Mutating an antibody Fv against CutA

A strand-borne tryptophan is the most distinctive residue of this site on the divalent-cation tolerance protein CutA. The site also takes in lysine-bearing helices and a loop rich in hydroxyl groups.

Target sequence: MRYIFVYITIPTKKEAEKIAKHLLKKHLIACANIFPVGSFYWWKNEIEKSREFVLIGKTVEKNYARIAGEVEKIHSYSTPCVVKLPAEFNKNFGRWLIGEINR

Starting Fv: VH: QVQLVQSGAEVKKPGSSVKVSCKASGYTFTDHILSWVRQAPGQGLEYLGIIIPKIDLENYNEKFKGRVTITADKSTSTAYMELSSLRSEDTAVYYCARNDYSGGLGWGPGAVWGQGTMVTVSS VL: DVVMTQSPLSLPVTLGQPASISCRSSQSLVDRGGKTELYWFQQRPGQSPRRLIYKVSNLDSGVPDRFSGSGSGTDFTLKISRVEAEDVGVYYCMQSVKRPHTFGQGTKLEIK

Co-folded model of the target and the binder:
Amino acid sequence: MRYIFVYITIPTKKEAEKIAKHLLKKHLIACANIFPVGSFYWWKNEIEKSREFVLIGKTVEKNYARIAGEVEKIHSYSTPCVVKLPAEFNKNFGRWLIGEINR
Amino acid sequence: QVQLVQSGAEVKKPGSSVKVSCKASGYTFTDHILSWVRQAPGQGLEYLGIIIPKIDLENYNEKFKGRVTITADKSTSTAYMELSSLRSEDTAVYYCARNDYSGGLGWGPGAVWGQGTMVTVSS
Amino acid sequence: DVVMTQSPLSLPVTLGQPASISCRSSQSLVDRGGKTELYWFQQRPGQSPRRLIYKVSNLDSGVPDRFSGSGSGTDFTLKISRVEAEDVGVYYCMQSVKRPHTFGQGTKLEIK
Repeated sequence: MRYIFVYITIPTKKEAEKIAKHLLKKHLIACANIFPVGSFYWWKNEIEKSREFVLIGKTVEKNYARIAGEVEKIHSYSTPCVVKLPAEFNKNFGRWLIGEINR
Repeated sequence: QVQLVQSGAEVKKPGSSVKVSCKASGYTFTDHILSWVRQAPGQGLEYLGIIIPKIDLENYNEKFKGRVTITADKSTSTAYMELSSLRSEDTAVYYCARNDYSGGLGWGPGAVWGQGTMVTVSS
Repeated sequence: DVVMTQSPLSLPVTLGQPASISCRSSQSLVDRGGKTELYWFQQRPGQSPRRLIYKVSNLDSGVPDRFSGSGSGTDFTLKISRVEAEDVGVYYCMQSVKRPHTFGQGTKLEIK
């Protein structure tokens, strides 16, 4: 079983929490972490900075495509960022994770 | 066929509230985002806010600070916009509009519009 | 708020002639996915708005190909190659890159 994090950038804490709850209710992720970030990117020949939030969902690779599809339907950005990152978990946490996404 | 059917015209006194409905049909209600836009007589279009029904998330134009409330009832596929503490300058046609997902280019606003609801605020 | 400025605000055109409407934004409309969030709407007299063009240059289904959109960054143009009687109405540009979403003032197209 290949474990992943999904990494999703979101403009507000409220939206991040709502997306996390949605993915948990669908059993697409086992748990979520949410933290603020500073984002830097080019805008009009200048580097702009903004405050955003990251949602990390802990799950398996086979759920990635469905997670990305769900997020695209509910994210307030027209083009949301949804990244999968390979992960390994300690044995007992991985077993718990598999149990949660198969509920 | 996708349709947004709004409630009928309203005449209101200053200081009261109005609640406009937008009944959606022809698609899965929770698969799309709805927005509210108004147009005062002889004026341009003004954004009020959005709702994402699938996650009960709404966002408002700060200009309306605390006077606008946007909700959705998933069981009836109906969105609502309530504007409180009405003033004469709130006289406008109020529209609901739905997004689409244009060929994998991400979502785009205003793909489908309701017929509009005239709200007249007069003493 | 992102300010959307249209010119002209009134556009009398002879039937069969081309028309061009300019829209300028106070900020770039390019999102971080590389998409430009600029839309054109038509509002015929007494009707709801209708989207003509999404993301700068993509024609919506059922919109005649005499309509086209172009531009980048902050400067955008809607063109009608041959104006027909049914094109009478008000045209709005709109951005959705930043909240609140904002519209231009509108350009009233009339047949002279």

All structures and outcomes here come from computation, not measurement. Binder residues carry H: or L: for the heavy or light chain, and target residues have no prefix. Numbering is sequential along each chain, not by an antibody scheme. Each design is made from and compared with the best so far, which I call the working design.

The first design is H:I52T + L:K98M. H:Ile52 rests against Ile74 and Ser76, and L:Lys98 forms a salt bridge with Glu48. The predicted interaction loses strength against the starting Fv, which stays. No reliable pose emerges, so lost hydrophobic packing and lost charge pairing are both possible causes.

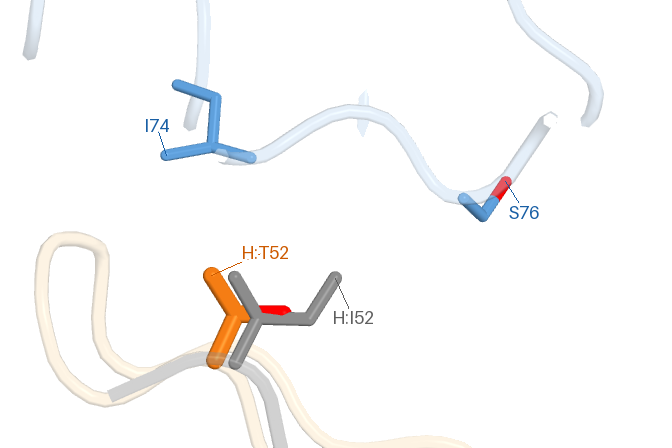
H:I52T beside Ile74 and Ser76, with the old side chain gray, the new one orange and target residues blue. Here and below, any dashes link polar atoms that lie close in one sampled model; the text counts only contacts that most of the models share.

Next is H:I33R + H:G108K. H:Ile33 in CDR-H1 grazes His75, and H:Gly108 makes no lasting contact. The predicted binding verdict is an improvement, making this the working design. H:Arg33 hydrogen-bonds to the backbone of Lys73 and His75, while H:Trp107 shifts from Tyr77 to Lys73. Arginine plausibly suits exposed carbonyls at a helix end. H:Lys108 finds no steady partner, though its contribution cannot be separated.

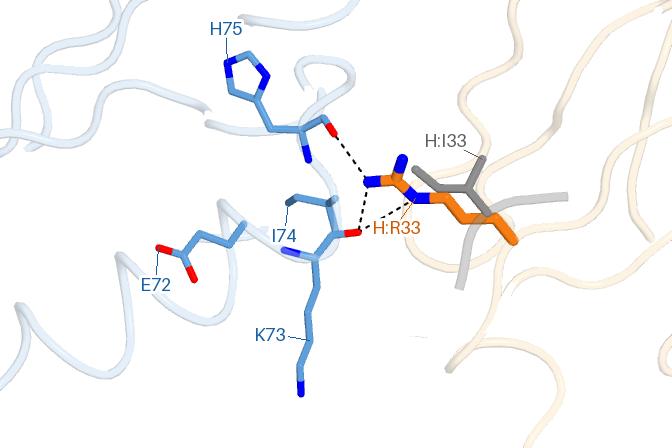
H:I33R with Glu72, Lys73, Ile74 and His75.

H:K54L + H:L57Y changes CDR-H2, where H:Lys54 lies against His22 and Ile74, and H:Leu57 against Lys14, Glu15 and Lys18. The pair is predicted to strongly disfavor binding and is dropped. The Fv cannot be placed confidently, leaving the cause open.

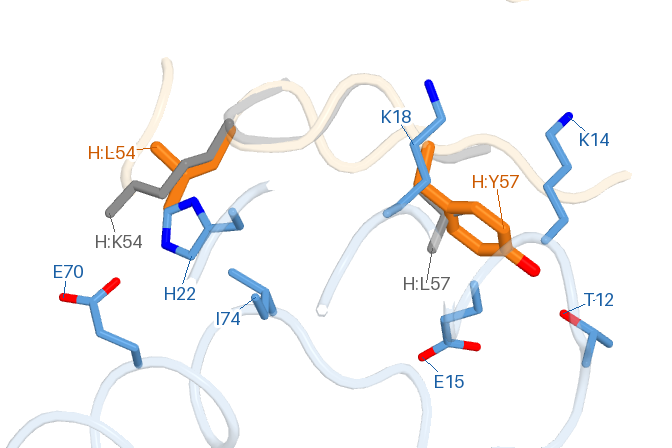
H:K54L + H:L57Y among Lys14, Glu15, Lys18, His22 and Ile74.

H:K54H + L:S28D replaces the same lysine and a serine that brushes Lys44. The modelled interaction is far weaker than the working design's, with no dependable pose. Both replacements at H:54 give up a long, charged side chain, which may matter, but neither is tested alone.

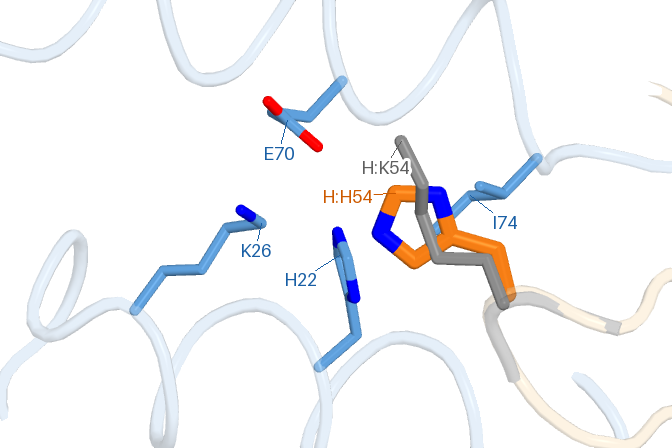
H:K54H with His22, Lys26, Glu70 and Ile74.

In H:D56Y + L:R32Q, the original aspartate bonds to Lys18 through its backbone, and the arginine skims Tyr77 and Thr79. The computed verdict is much worse binding, so neither mutation stays. The pose is uncertain, but removing a negative charge near Lys18 could contribute.

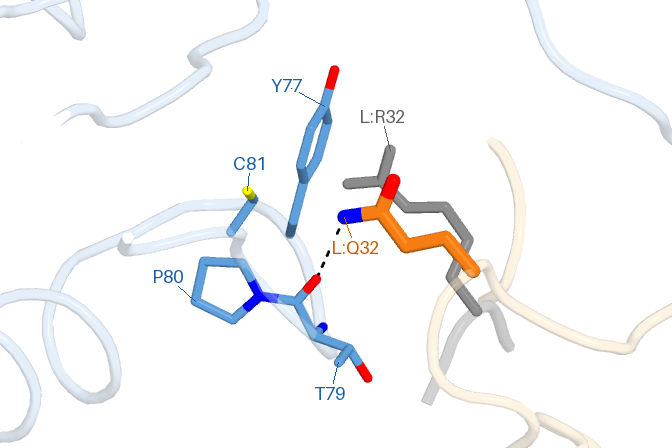
L:R32Q with Tyr77, Thr79, Pro80 and Cys81.

L:E37L + L:R99H replaces a glutamate in light contact with Ser78 and an arginine hydrogen-bonded to the side chain and backbone of Ser76. Together they are predicted to favor binding, and both carry forward. L:Leu37 still only grazes Ser78, L:His99 loses the Ser76 bonds, and L:Lys35 gains one to Thr79. Those contacts hardly explain the gain, though having fewer charges to desolvate might help.

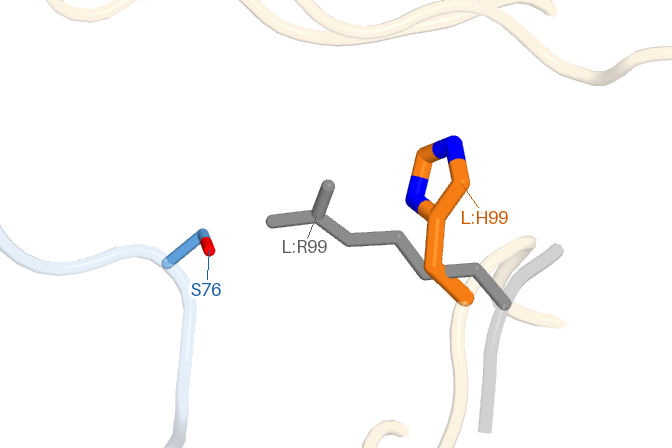
L:R99H beside Ser76.

H:Y101D + L:D31S alters a tyrosine lying against Lys73 and an aspartate hydrogen-bonded to Ser78 and Thr79. The predicted interaction loses much strength against the working design. There is no trustworthy pose, but aspartate lacks the ring's packing surface, and serine may be too short to reach both loop residues.

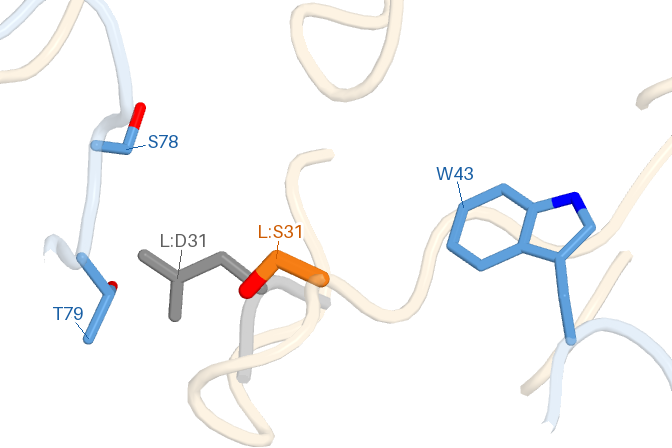
L:D31S with Trp43, Ser78 and Thr79.

With H:L57K + L:K98E, the outgoing leucine touches Lys14 and Glu15, and the outgoing lysine now leans on Trp43. Predicted binding worsens sharply, and the pair is discarded. No clear pose results, though repulsion between the new lysine and Lys14 or Lys18 is conceivable.

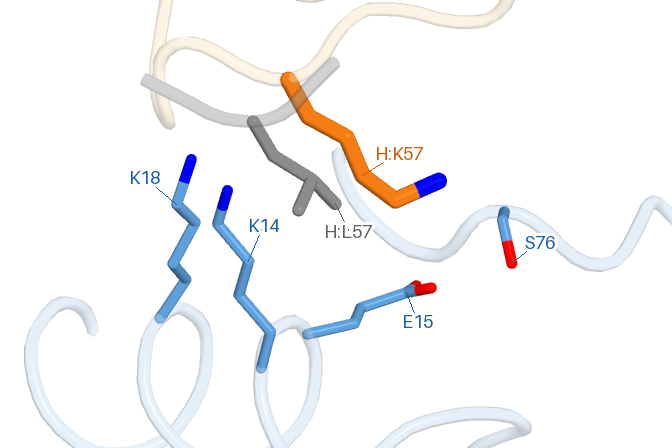
H:L57K with Lys14, Glu15, Lys18 and Ser76.

H:Y101F + H:P109G takes the hydroxyl off the tyrosine touching Lys73 and replaces a proline with no stable contact. These CDR-H3 mutations strongly disfavor modelled binding and are dropped. Neither new residue holds a contact, H:Trp107 loses its bond to Lys73, and L:Arg32 leaves Thr79 for Tyr41 and Glu52. The hydroxyl, the rigid proline or both may help position the loop.

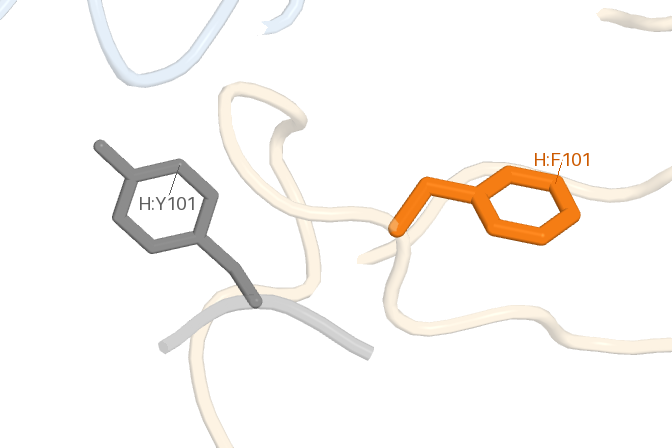
H:Y101F, with the old binder overlaid on the new pose and no target residue near enough to draw.

H:Y101F + L:D31L pairs the same change at the Lys73 contact with replacement of the aspartate bonded to Ser78 and Thr79. The computed interaction falls far below the working design's, without a convincing pose. Leucine cannot make those side-chain bonds, but the phenylalanine is also suspect.

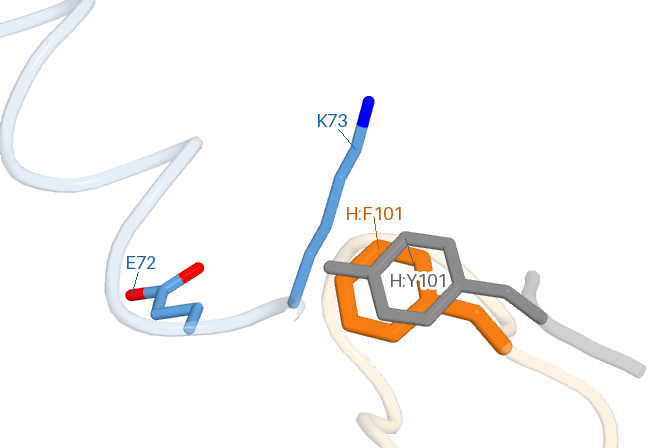
H:Y101F beside Glu72 and Lys73.

In H:W107Q + L:R32M, the original residues sit against Lys73 and Thr79 respectively, each bonding to its partner's backbone. The verdict is much poorer predicted binding, so both originals stay. The pose is unresolved, but glutamine offers less surface than an indole, and methionine's side chain cannot donate a hydrogen bond.

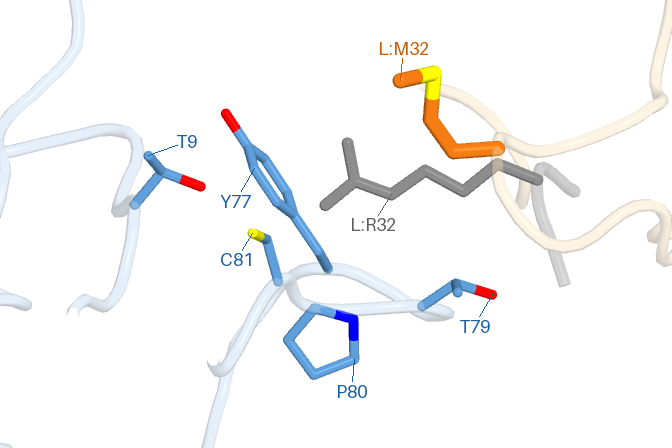
L:R32M with Thr9, Tyr77, Thr79, Pro80 and Cys81.

H:D56Y + H:Y101V revisits the backbone contact with Lys18 and the ring against Lys73. The combination is expected to disfavor binding heavily and is set aside, with no reliable pose to explain it. Both designs containing H:D56Y fare badly, though each has a second mutation.

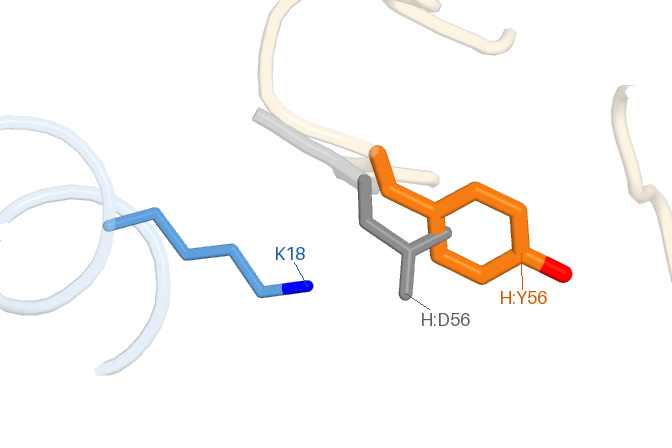
H:D56Y beside Lys18.

H:P53I + H:L105G changes two residues without persistent target contacts. The predicted interaction gains strength, and this becomes the working design. Neither new residue engages CutA steadily, but H:Ile52 regains packing against Ile74, and the H:Ile55 backbone gains a bond to Lys18. The benefit is probably indirect, through loop shape.

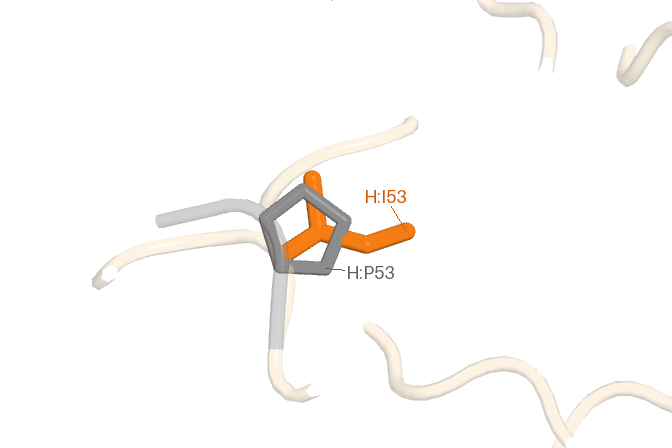
H:P53I, with no target residue close enough to show.

H:I52Y + L:R32G replaces the isoleucine against Ile74 and Ser76 and the arginine holding Thr79. The modelled verdict is far worse binding, and the pair is dropped. With no credible pose, I can only infer that tyrosine may fit isoleucine's space poorly, while glycine removes the side chain reaching Thr79.

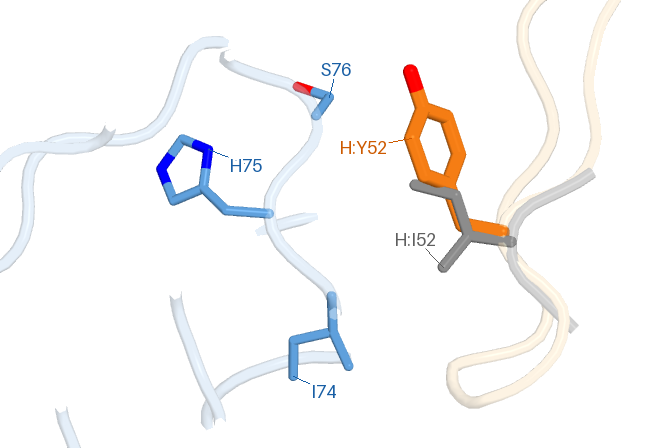
H:I52Y with Ile74, His75 and Ser76.

In H:L57Y + L:K35L, the old leucine covers Lys14, Glu15 and Lys18, and the old lysine bonds to Thr79 and the Ser78 backbone. The pair strongly disfavors predicted binding and is not kept. H:Tyr57 retains the packing and adds a bond to Thr12, but H:Ile55 loses its bond to Lys18. L:Leu35 merely brushes Thr79, and L:Arg32 moves to Tyr41 and Glu52. These losses seem to outweigh the additions.

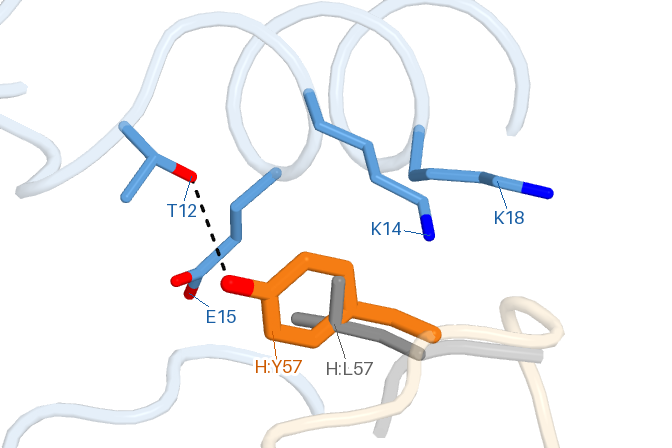
H:L57Y with Thr12, Lys14, Glu15 and Lys18.

H:I55L + L:L37I swaps isomers at a residue touching Lys18, His22 and Ile74 and another grazing Ser78. The computed interaction loses a great deal of strength against the working design. L:Ile37 now sits against Ser78, but H:Leu55 loses His22, H:Ile52 and H:Lys54 lose Ile74, and L:Arg32 again trades its Thr79 bond for Tyr41 and Glu52. Side-chain branching apparently matters at one or both positions.

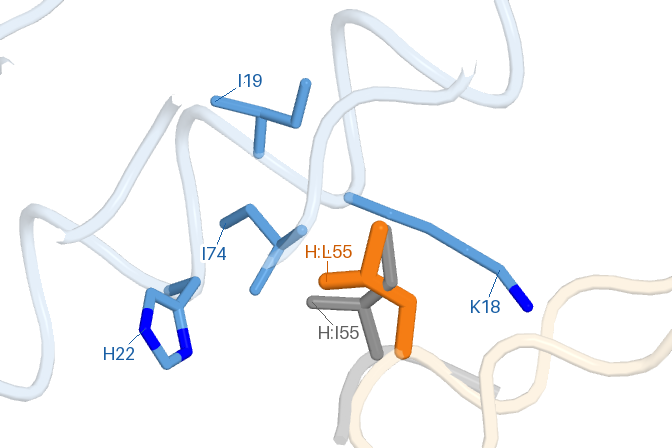
H:I55L with Lys18, Ile19, His22 and Ile74.

The best design overall is H:I33R + H:P53I + H:L105G + H:G108K + L:E37L + L:R99H. Its predicted binding is far better than the starting Fv's, with moderate confidence in the modelled interface.

Final Fv: VH: QVQLVQSGAEVKKPGSSVKVSCKASGYTFTDHRLSWVRQAPGQGLEYLGIIIIKIDLENYNEKFKGRVTITADKSTSTAYMELSSLRSEDTAVYYCARNDYSGGGGWKPGAVWGQGTMVTVSS VL: DVVMTQSPLSLPVTLGQPASISCRSSQSLVDRGGKTLLYWFQQRPGQSPRRLIYKVSNLDSGVPDRFSGSGSGTDFTLKISRVEAEDVGVYYCMQSVKHPHTFGQGTKLEIK

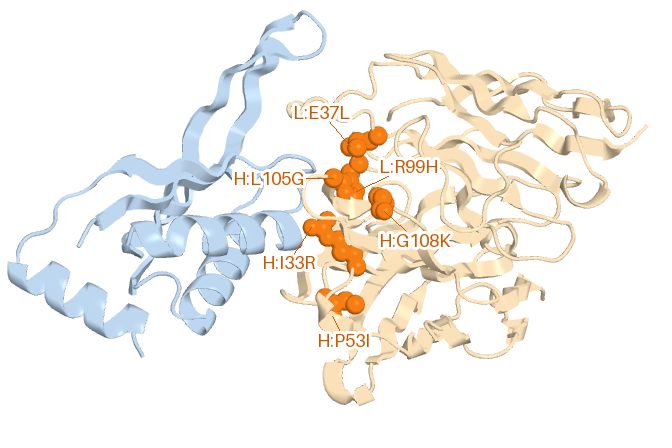
The final complex, with CutA pale blue, the Fv pale orange and side chains that differ from the start as orange spheres.

The predictions favor aliphatic side chains at H:52, H:55 and H:57, along with H:Lys54, against the helical surface of Lys14, Glu15, Lys18, His22 and Ile74. There, the H:55 and H:56 backbones bond to Lys18, and H:Glu58 pairs with Lys14. Around Lys73 they favor hydrogen-bond donors to the target backbone, H:Arg33 and H:Trp107, with H:Tyr101 packed alongside. Ser78 and Thr79 are best served by polar partners, L:Asp31, L:Arg32 and L:Lys35, while the long side chain of L:Lys98 covers Trp43.

Because the mutations come in pairs, single-position preferences remain inferences. Still, the predictions argue against reshaping the CDR-H2 contact residues, replacing the CDR-H3 contact aromatics or making the polar CDR-L1 contacts hydrophobic. They mostly favor changes at lightly engaged positions that leave this core in place.